Biochemist: The target is a response regulator from Pelagibacterium, possibly just one domain: MNVHYLPADAPILIIDDEFLVLWMLQDELQRLGFRSIHTASNVDSSLALVNDREFSFAFLDVNLGEQKSFPIAKVLQERGIPFAFVTGYGRAGLEGKFEETAVLHKPVSRAAIDEVVAIAH

The starting binder is a nanobody, numbered sequentially along its chain: QVQLVESGGGLVQAGGSLRLSCAASGSDFRLILMGWYRQAPGKQRELVAVIQIDGTAIYADSVEGRSTISSDNAKNTVYLQLSSLKPEDTAVYYCNAFVSSLSGPGISDTYWGQGTQVTVSS

Predicted complex (target, then binder):
Amino acid sequence: MNVHYLPADAPILIIDDEFLVLWMLQDELQRLGFRSIHTASNVDSSLALVNDREFSFAFLDVNLGEQKSFPIAKVLQERGIPFAFVTGYGRAGLEGKFEETAVLHKPVSRAAIDEVVAIAH
Amino acid sequence: QVQLVESGGGLVQAGGSLRLSCAASGSDFRLILMGWYRQAPGKQRELVAVIQIDGTAIYADSVEGRSTISSDNAKNTVYLQLSSLKPEDTAVYYCNAFVSSLSGPGISDTYWGQGTQVTVSS
Repeated sequence: MNVHYLPADAPILIIDDEFLVLWMLQDELQRLGFRSIHTASNVDSSLALVNDREFSFAFLDVNLGEQKSFPIAKVLQERGIPFAFVTGYGRAGLEGKFEETAVLHKPVSRAAIDEVVAIAH
Repeated sequence: QVQLVESGGGLVQAGGSLRLSCAASGSDFRLILMGWYRQAPGKQRELVAVIQIDGTAIYADSVEGRSTISSDNAKNTVYLQLSSLKPEDTAVYYCNAFVSSLSGPGISDTYWGQGTQVTVSS
């Protein structure tokens, strides 16, 4: 089990169409010491970010308006980038996909964030 | 690029009130939400209150009933009214803004002010 923390300058991606959720997650990651936090609120801007640079971890809402975030998740899997889904509906919203990916339930607790970031190390 | 300038801090007697203000300025941004944090000596920075551009406000339990956050969206300015102040409220108060880029919609970023000192004497 790897328990080492990511470095403070490790780039983290947060994807959610709810700005308060983006802000809350970004705020907690800053408290954990991360200095490179990138946020996006739709599929197109998210794919542009992922195509433009590497990320060390990502948090993905399952639903981005009318679209699912699955195209983004597939790109992250193909590149070996660890990520967790953030959802109000648990694994049911994943439609049987991504069974080994961590899921955080909304509202997301500080402890849950700490756990998934530590595991990804 | 966004700059945040806080004002309204100072020395006040216990039981008194203060009104903090924070003005956002710059280019290529649209405010999503603004808020206030504080950091007391020897403590971690903590949330005080935030307000979204649509007027939705959230308050930390530590200031429940003793603070009111409001905004003037035409001036990109947020206000924090603190009342019934206690020596425990002594801290540096920081303005925070979450913004989106006008040139890259769907991308957001966070900005911080330099802080304003509030000192509550007994």

How does it sit?

Structural biologist: All structures and binding changes here are a model's predictions, not measurements. The binder's Leu33, Tyr37, Leu47, Val50 and Phe98 surround the target's helical Trp23, while binder Ile32 and Ile58 meet target Phe19 and Leu20. CDR3 hydrogen-bonds to target Gln26, Thr39 and Ser41.

Biochemist: Where does p.Ser108Thr land relative to the start?

Structural biologist: Above it, by prediction, becoming the running best. This CDR3 residue already bonds to the target's strand at Thr39. Threonine adds hydrogen bonds there and reaches target Phe19, plausibly through its extra methyl.

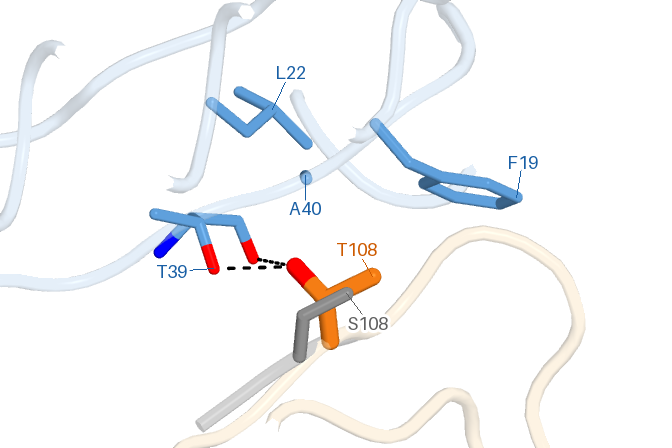
Binder p.Ser108Thr near target Phe19 and Thr39, with the old side chain gray, the new orange and target residues blue. These views use one predicted model apiece and draw its polar contacts as dashes; the text counts only contacts that most of the models share.

Biochemist: How does p.Leu33His/p.Thr108Met change affinity?

Structural biologist: It probably lowers it sharply, and no reliable complex emerges. Making CDR1's contact with target Trp23 polar could be responsible, as could losing the hydroxyl beside target Thr39.

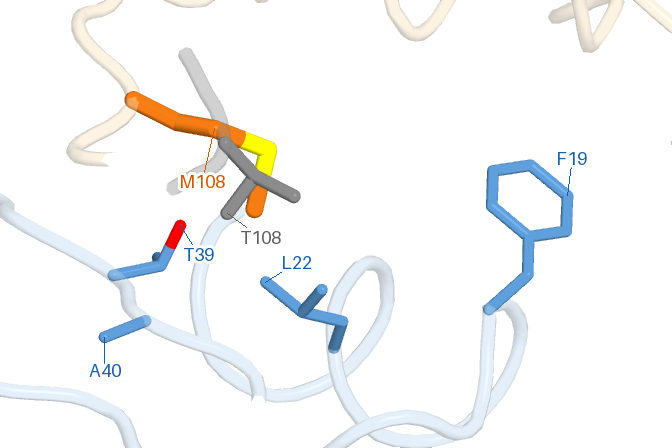
Binder p.Thr108Met near target Phe19 and Thr39.

Biochemist: How would you rate p.Phe98Leu/p.Thr108Ala for affinity?

Structural biologist: Strongly negative, most likely, with the binder's placement uncertain. CDR3's Phe98 covers target Phe19, Leu22 and Trp23, so shrinking it together with Thr108 may leave that greasy patch underfilled.

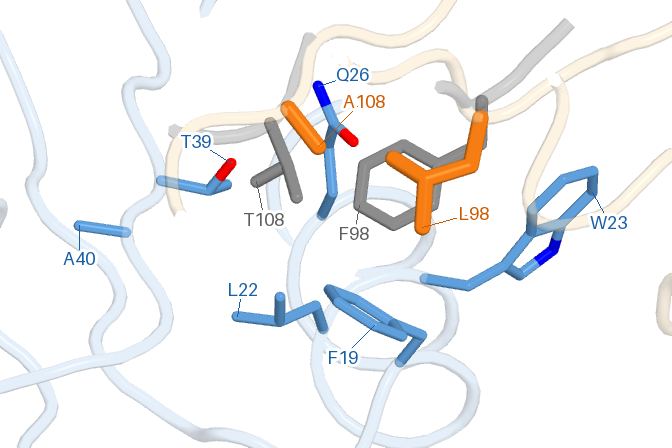
Binder p.Phe98Leu/p.Thr108Ala near target Phe19, Leu22, Trp23 and Thr39.

Biochemist: What does p.Phe98Tyr/p.Gly106His/p.Thr108Val do to binding?

Structural biologist: It is predicted to erode it badly, leaving no trustworthy pose. One hydroxyl is added, another removed, and the CDR3 glycine bonded to target Ser41 gains bulk; their effects are inseparable.

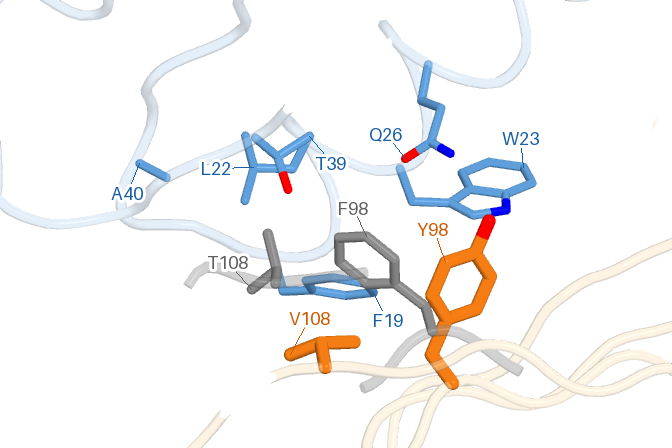
Binder p.Phe98Tyr/p.Thr108Val near target Phe19, Trp23 and Thr39.

Biochemist: Is p.Val50Pro/p.Pro105Asn/p.Ile107Asp likely to strengthen binding?

Structural biologist: No, it probably weakens it greatly, and the docking is unresolved. Proline may distort CDR2 beside target Trp23, while aspartate puts charge where CDR3 rests on target Leu49. Binder Pro105 only grazes the target.

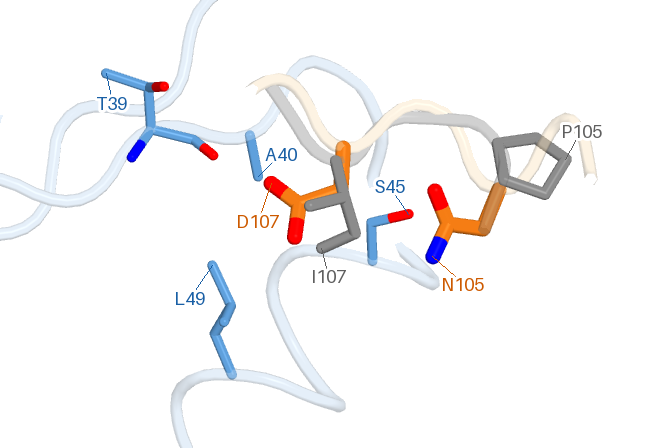
Binder p.Pro105Asn/p.Ile107Asp, laid onto the earlier design's pose, near target Ser45 and Leu49.

Biochemist: How does p.Thr108Ile/p.Thr110Pro affect the bound state?

Structural biologist: It is strongly destabilised in the model. Isoleucine keeps the backbone bonds to target Thr39 but lacks threonine's side-chain ones. Proline loses CDR3's hydrogen bond to target Gln26 and may also bend the loop.

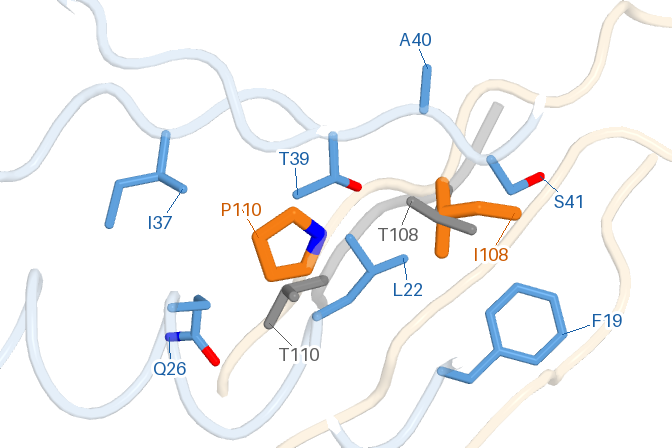
Binder p.Thr108Ile/p.Thr110Pro near target Phe19, Gln26 and Thr39.

Biochemist: Where does p.Ile32His/p.Gln52Thr land against the running best?

Structural biologist: Above it in the prediction, so both changes carry forward. CDR1's histidine still meets target Phe19, and CDR2's threonine still meets target Leu20, which binder Leu33 now reaches too. The fit may be snugger, though neither change earns sole credit.

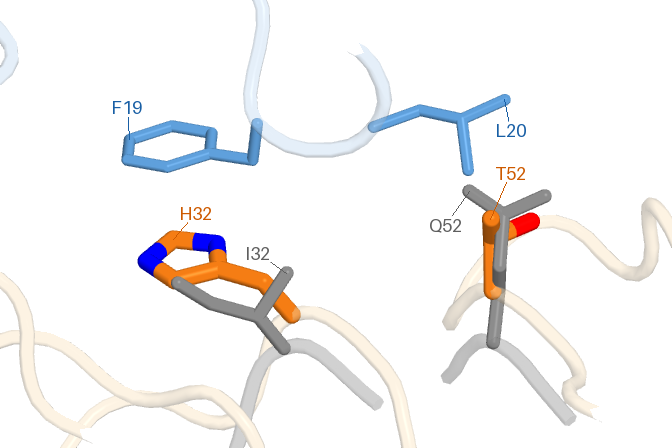
Binder p.Ile32His/p.Gln52Thr near target Phe19 and Leu20.

Biochemist: How does p.His32Asn/p.Ser101Leu/p.Thr108Leu change affinity?

Structural biologist: It probably lowers it. Asparagine retains target Phe19, and binder position 101 stays clear of the target. Leu108 packs against target Phe19, Thr39 and Ala40, but the Thr39 hydrogen bonds vanish, as do some from binder Gly106, suggesting poorer backbone pairing.

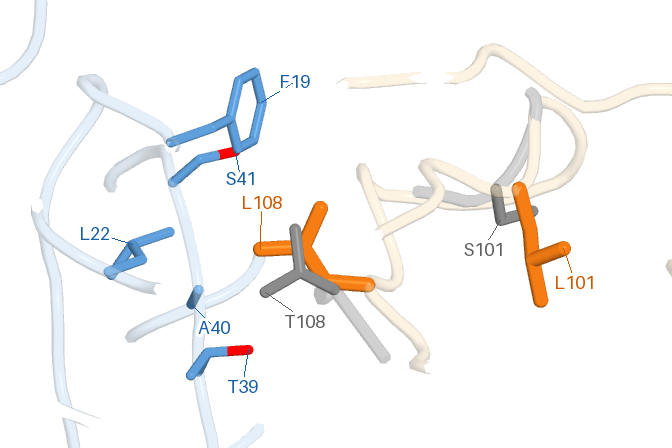
Binder p.Ser101Leu/p.Thr108Leu with target Phe19, Thr39 and Ala40.

Biochemist: How would you rate p.Ile58Val/p.Phe98Met/p.Leu102Arg?

Structural biologist: Null, most likely, so the running best stands. CDR2's valine keeps target Leu20, and CDR3's arginine makes no lasting contact. Methionine keeps target Phe19 and Leu22 and adds Trp23, perhaps offset by CDR3 contacts lost at target Ser45.

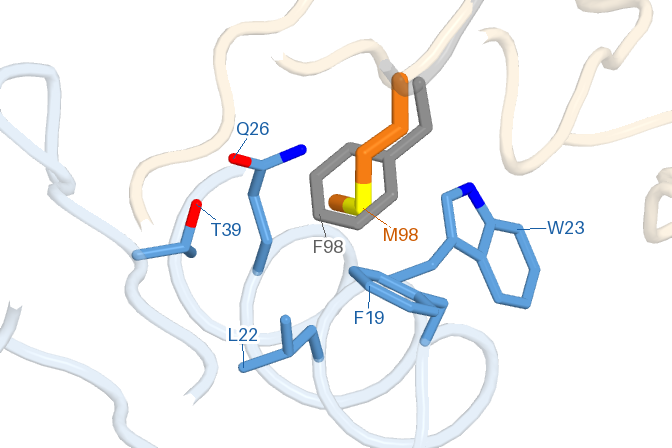
Binder p.Phe98Met near target Phe19, Leu22 and Trp23.

Biochemist: What does p.Thr52Ser/p.Phe98Tyr/p.Pro105Lys do to binding?

Structural biologist: It erodes predicted binding severely. Tyrosine gains hydrogen bonds to target Gln26 and Thr39, and Lys105 trades packing on target Ser45 for a backbone bond. But serine lets go of target Leu20, and binder Gly106 and Thr108 each lose a bond, so the gains apparently cannot compensate.

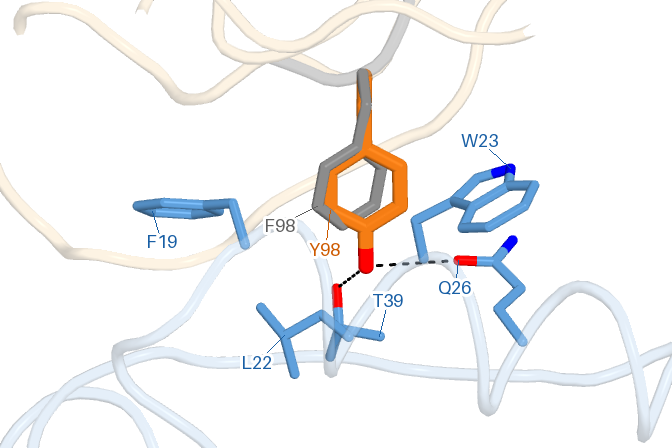
Binder p.Phe98Tyr near target Leu22, Gln26 and Thr39.

Biochemist: Is p.Thr52Tyr likely to strengthen binding?

Structural biologist: No, it probably weakens it drastically, with no dependable pose. Threonine sits against target Leu20, where a large, rigid ring presumably cannot fit.

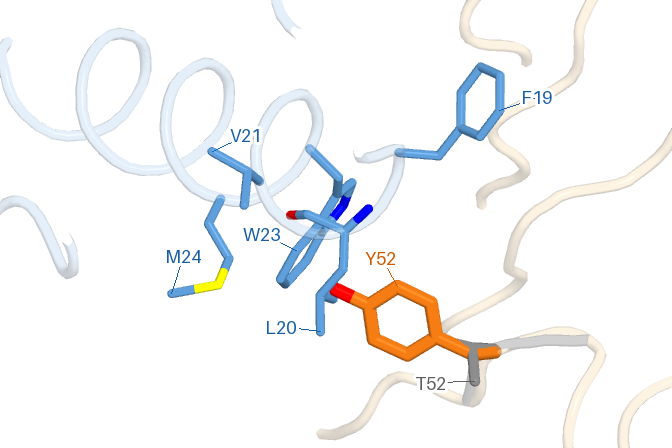
Binder p.Thr52Tyr, laid onto the earlier design's pose, near target Phe19, Leu20 and Trp23.

Biochemist: How does p.Gly104Ser/p.Thr108Ile affect the bound state?

Structural biologist: It is predicted to be stabilised, giving a new running best. CDR3's Ser104 has no persistent contact. Ile108 gives up the hydroxyl's bonds but keeps the backbone pairing with target Thr39, and packs on Thr39 and Ser41 as well as Phe19. In hindsight, Pro110 looks the likelier culprit in round six.

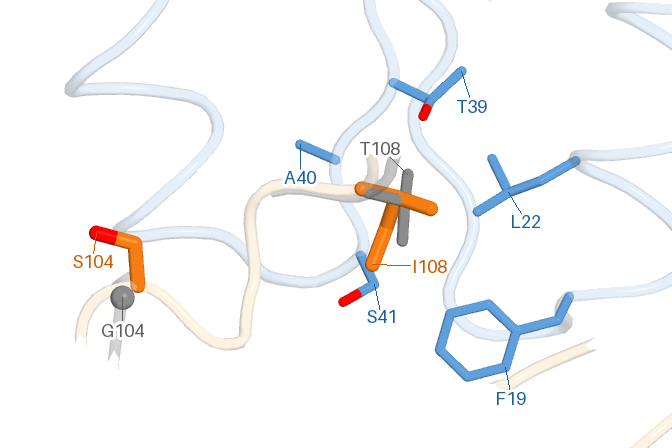
Binder p.Gly104Ser/p.Thr108Ile with target Phe19, Thr39 and Ser41.

Biochemist: Where does p.Ile58Met/p.Gly106Tyr land?

Structural biologist: Below the running best, as modelled. Methionine adds target Trp23 and tyrosine adds target Asn42, but binder Ile108 stops packing on target Thr39 and Ser41. The extra bulk may shift CDR3.

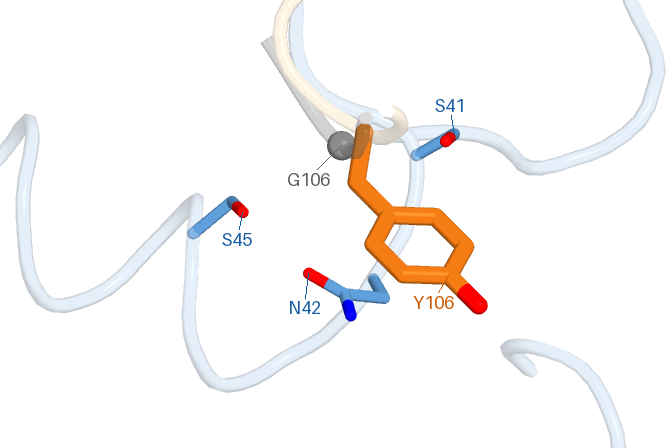
Binder p.Gly106Tyr near target Ser41, Asn42 and Ser45.

Biochemist: How does p.Leu33Tyr change affinity?

Structural biologist: It probably lowers it steeply. Leucine touches both Leu20 and Trp23 on the target, whereas tyrosine keeps only Trp23. A flat ring seems a poor fit between them.

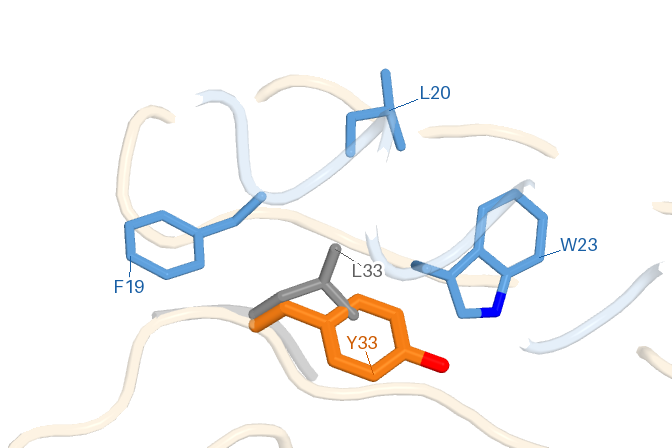
Binder p.Leu33Tyr near target Leu20 and Trp23.

Biochemist: How would you rate p.Thr52Ile/p.Ile58Leu/p.Ile107Ala?

Structural biologist: Negative, most likely. Both CDR2 replacements still touch target Leu20. Alanine gains a backbone bond to target Ser45 but gives up packing against Ser45 and Leu49, a plausible though unisolated cause.

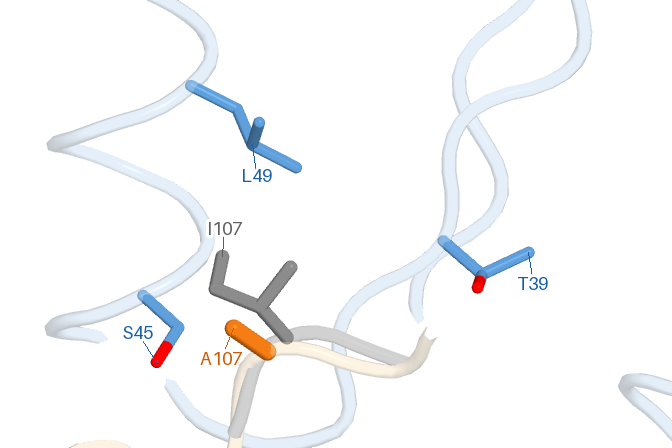
Binder p.Ile107Ala near target Ser45 and Leu49.

Biochemist: What does p.Leu31Val/p.Ile58Val do to binding?

Structural biologist: It leaves predicted binding about as it is, and is not kept. CDR1's position 31 stays off the target, while Val58 retains target Leu20 and adds Trp23 to no evident benefit.

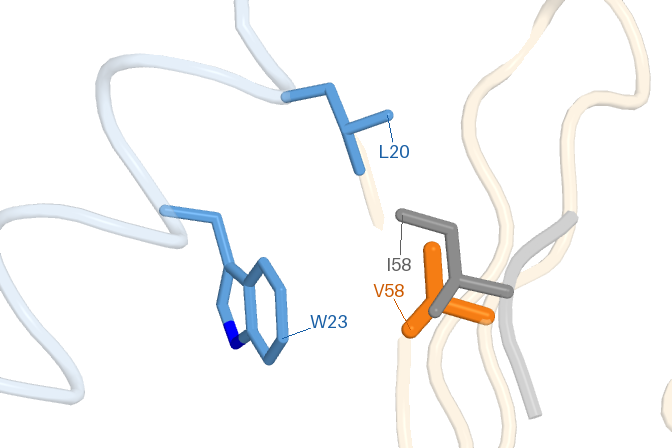
Binder p.Ile58Val near target Leu20 and Trp23.

Biochemist: Is p.Ile58Val/p.Phe98Met/p.Leu102Arg likely to strengthen binding on this background?

Structural biologist: Yes, likely, and it is kept. Valine and methionine preserve their predecessors' contacts, and arginine stays away from the target. Binder Ile108, however, now also reaches target Leu22 and Ala40. Flexible methionine may make room for it, which could explain why the same changes were neutral in round nine, before Ser104 and Ile108.

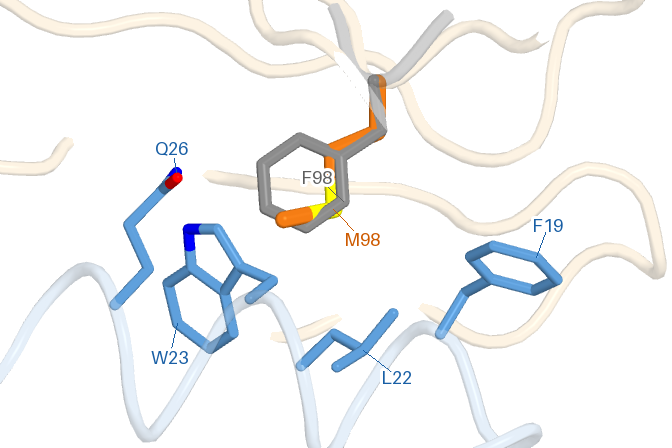
Binder p.Phe98Met near target Leu22, Trp23 and Gln26.

Biochemist: Which design is best overall?

Structural biologist: That last one, with a confidently modelled interface and predicted binding far above the start. It carries p.Ile32His/p.Gln52Thr/p.Ile58Val/p.Phe98Met/p.Leu102Arg/p.Gly104Ser/p.Ser108Ile: QVQLVESGGGLVQAGGSLRLSCAASGSDFRLHLMGWYRQAPGKQRELVAVITIDGTAVYADSVEGRSTISSDNAKNTVYLQLSSLKPEDTAVYYCNAMVSSRSSPGIIDTYWGQGTQVTVSS

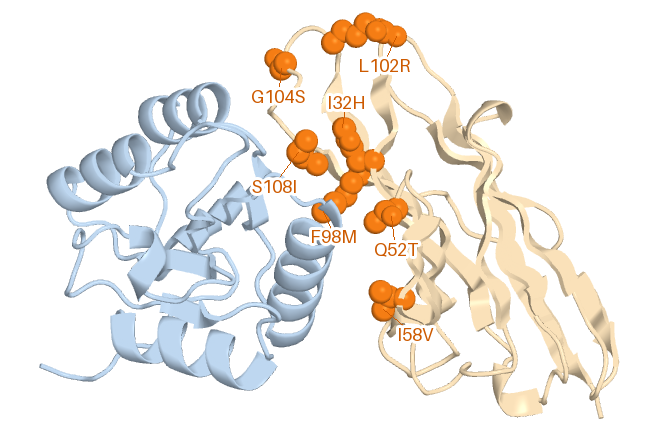
The final complex, target pale blue and binder pale orange, with side chains that differ from the start as orange spheres.

Biochemist: What does this target want from a binder?

Structural biologist: The predictions favor close, mostly hydrophobic cover for its Phe19, Leu20, Leu22 and Trp23. On the binder, that means leucine at 33, compact side chains at 52 and 58, and methionine or phenylalanine at 98, supported by His32, Leu47 and Val50.

They also favor CDR3 backbone bonds to target Thr39 and Ser41, with glycine at 106 and isoleucine or threonine at 108. Binder Ile107 covers target Leu49, while binder Tyr37 and Thr110 supply hydrogen bonds to target Asp27 and Gln26.

The clearest thing to avoid is tyrosine at binder 33 or 52, each strongly unfavorable alone. Proline at 50 or 110, tyrosine at 98, bulk at 106 and a small or charged residue at 107 are also suspect, though they appear only alongside other changes.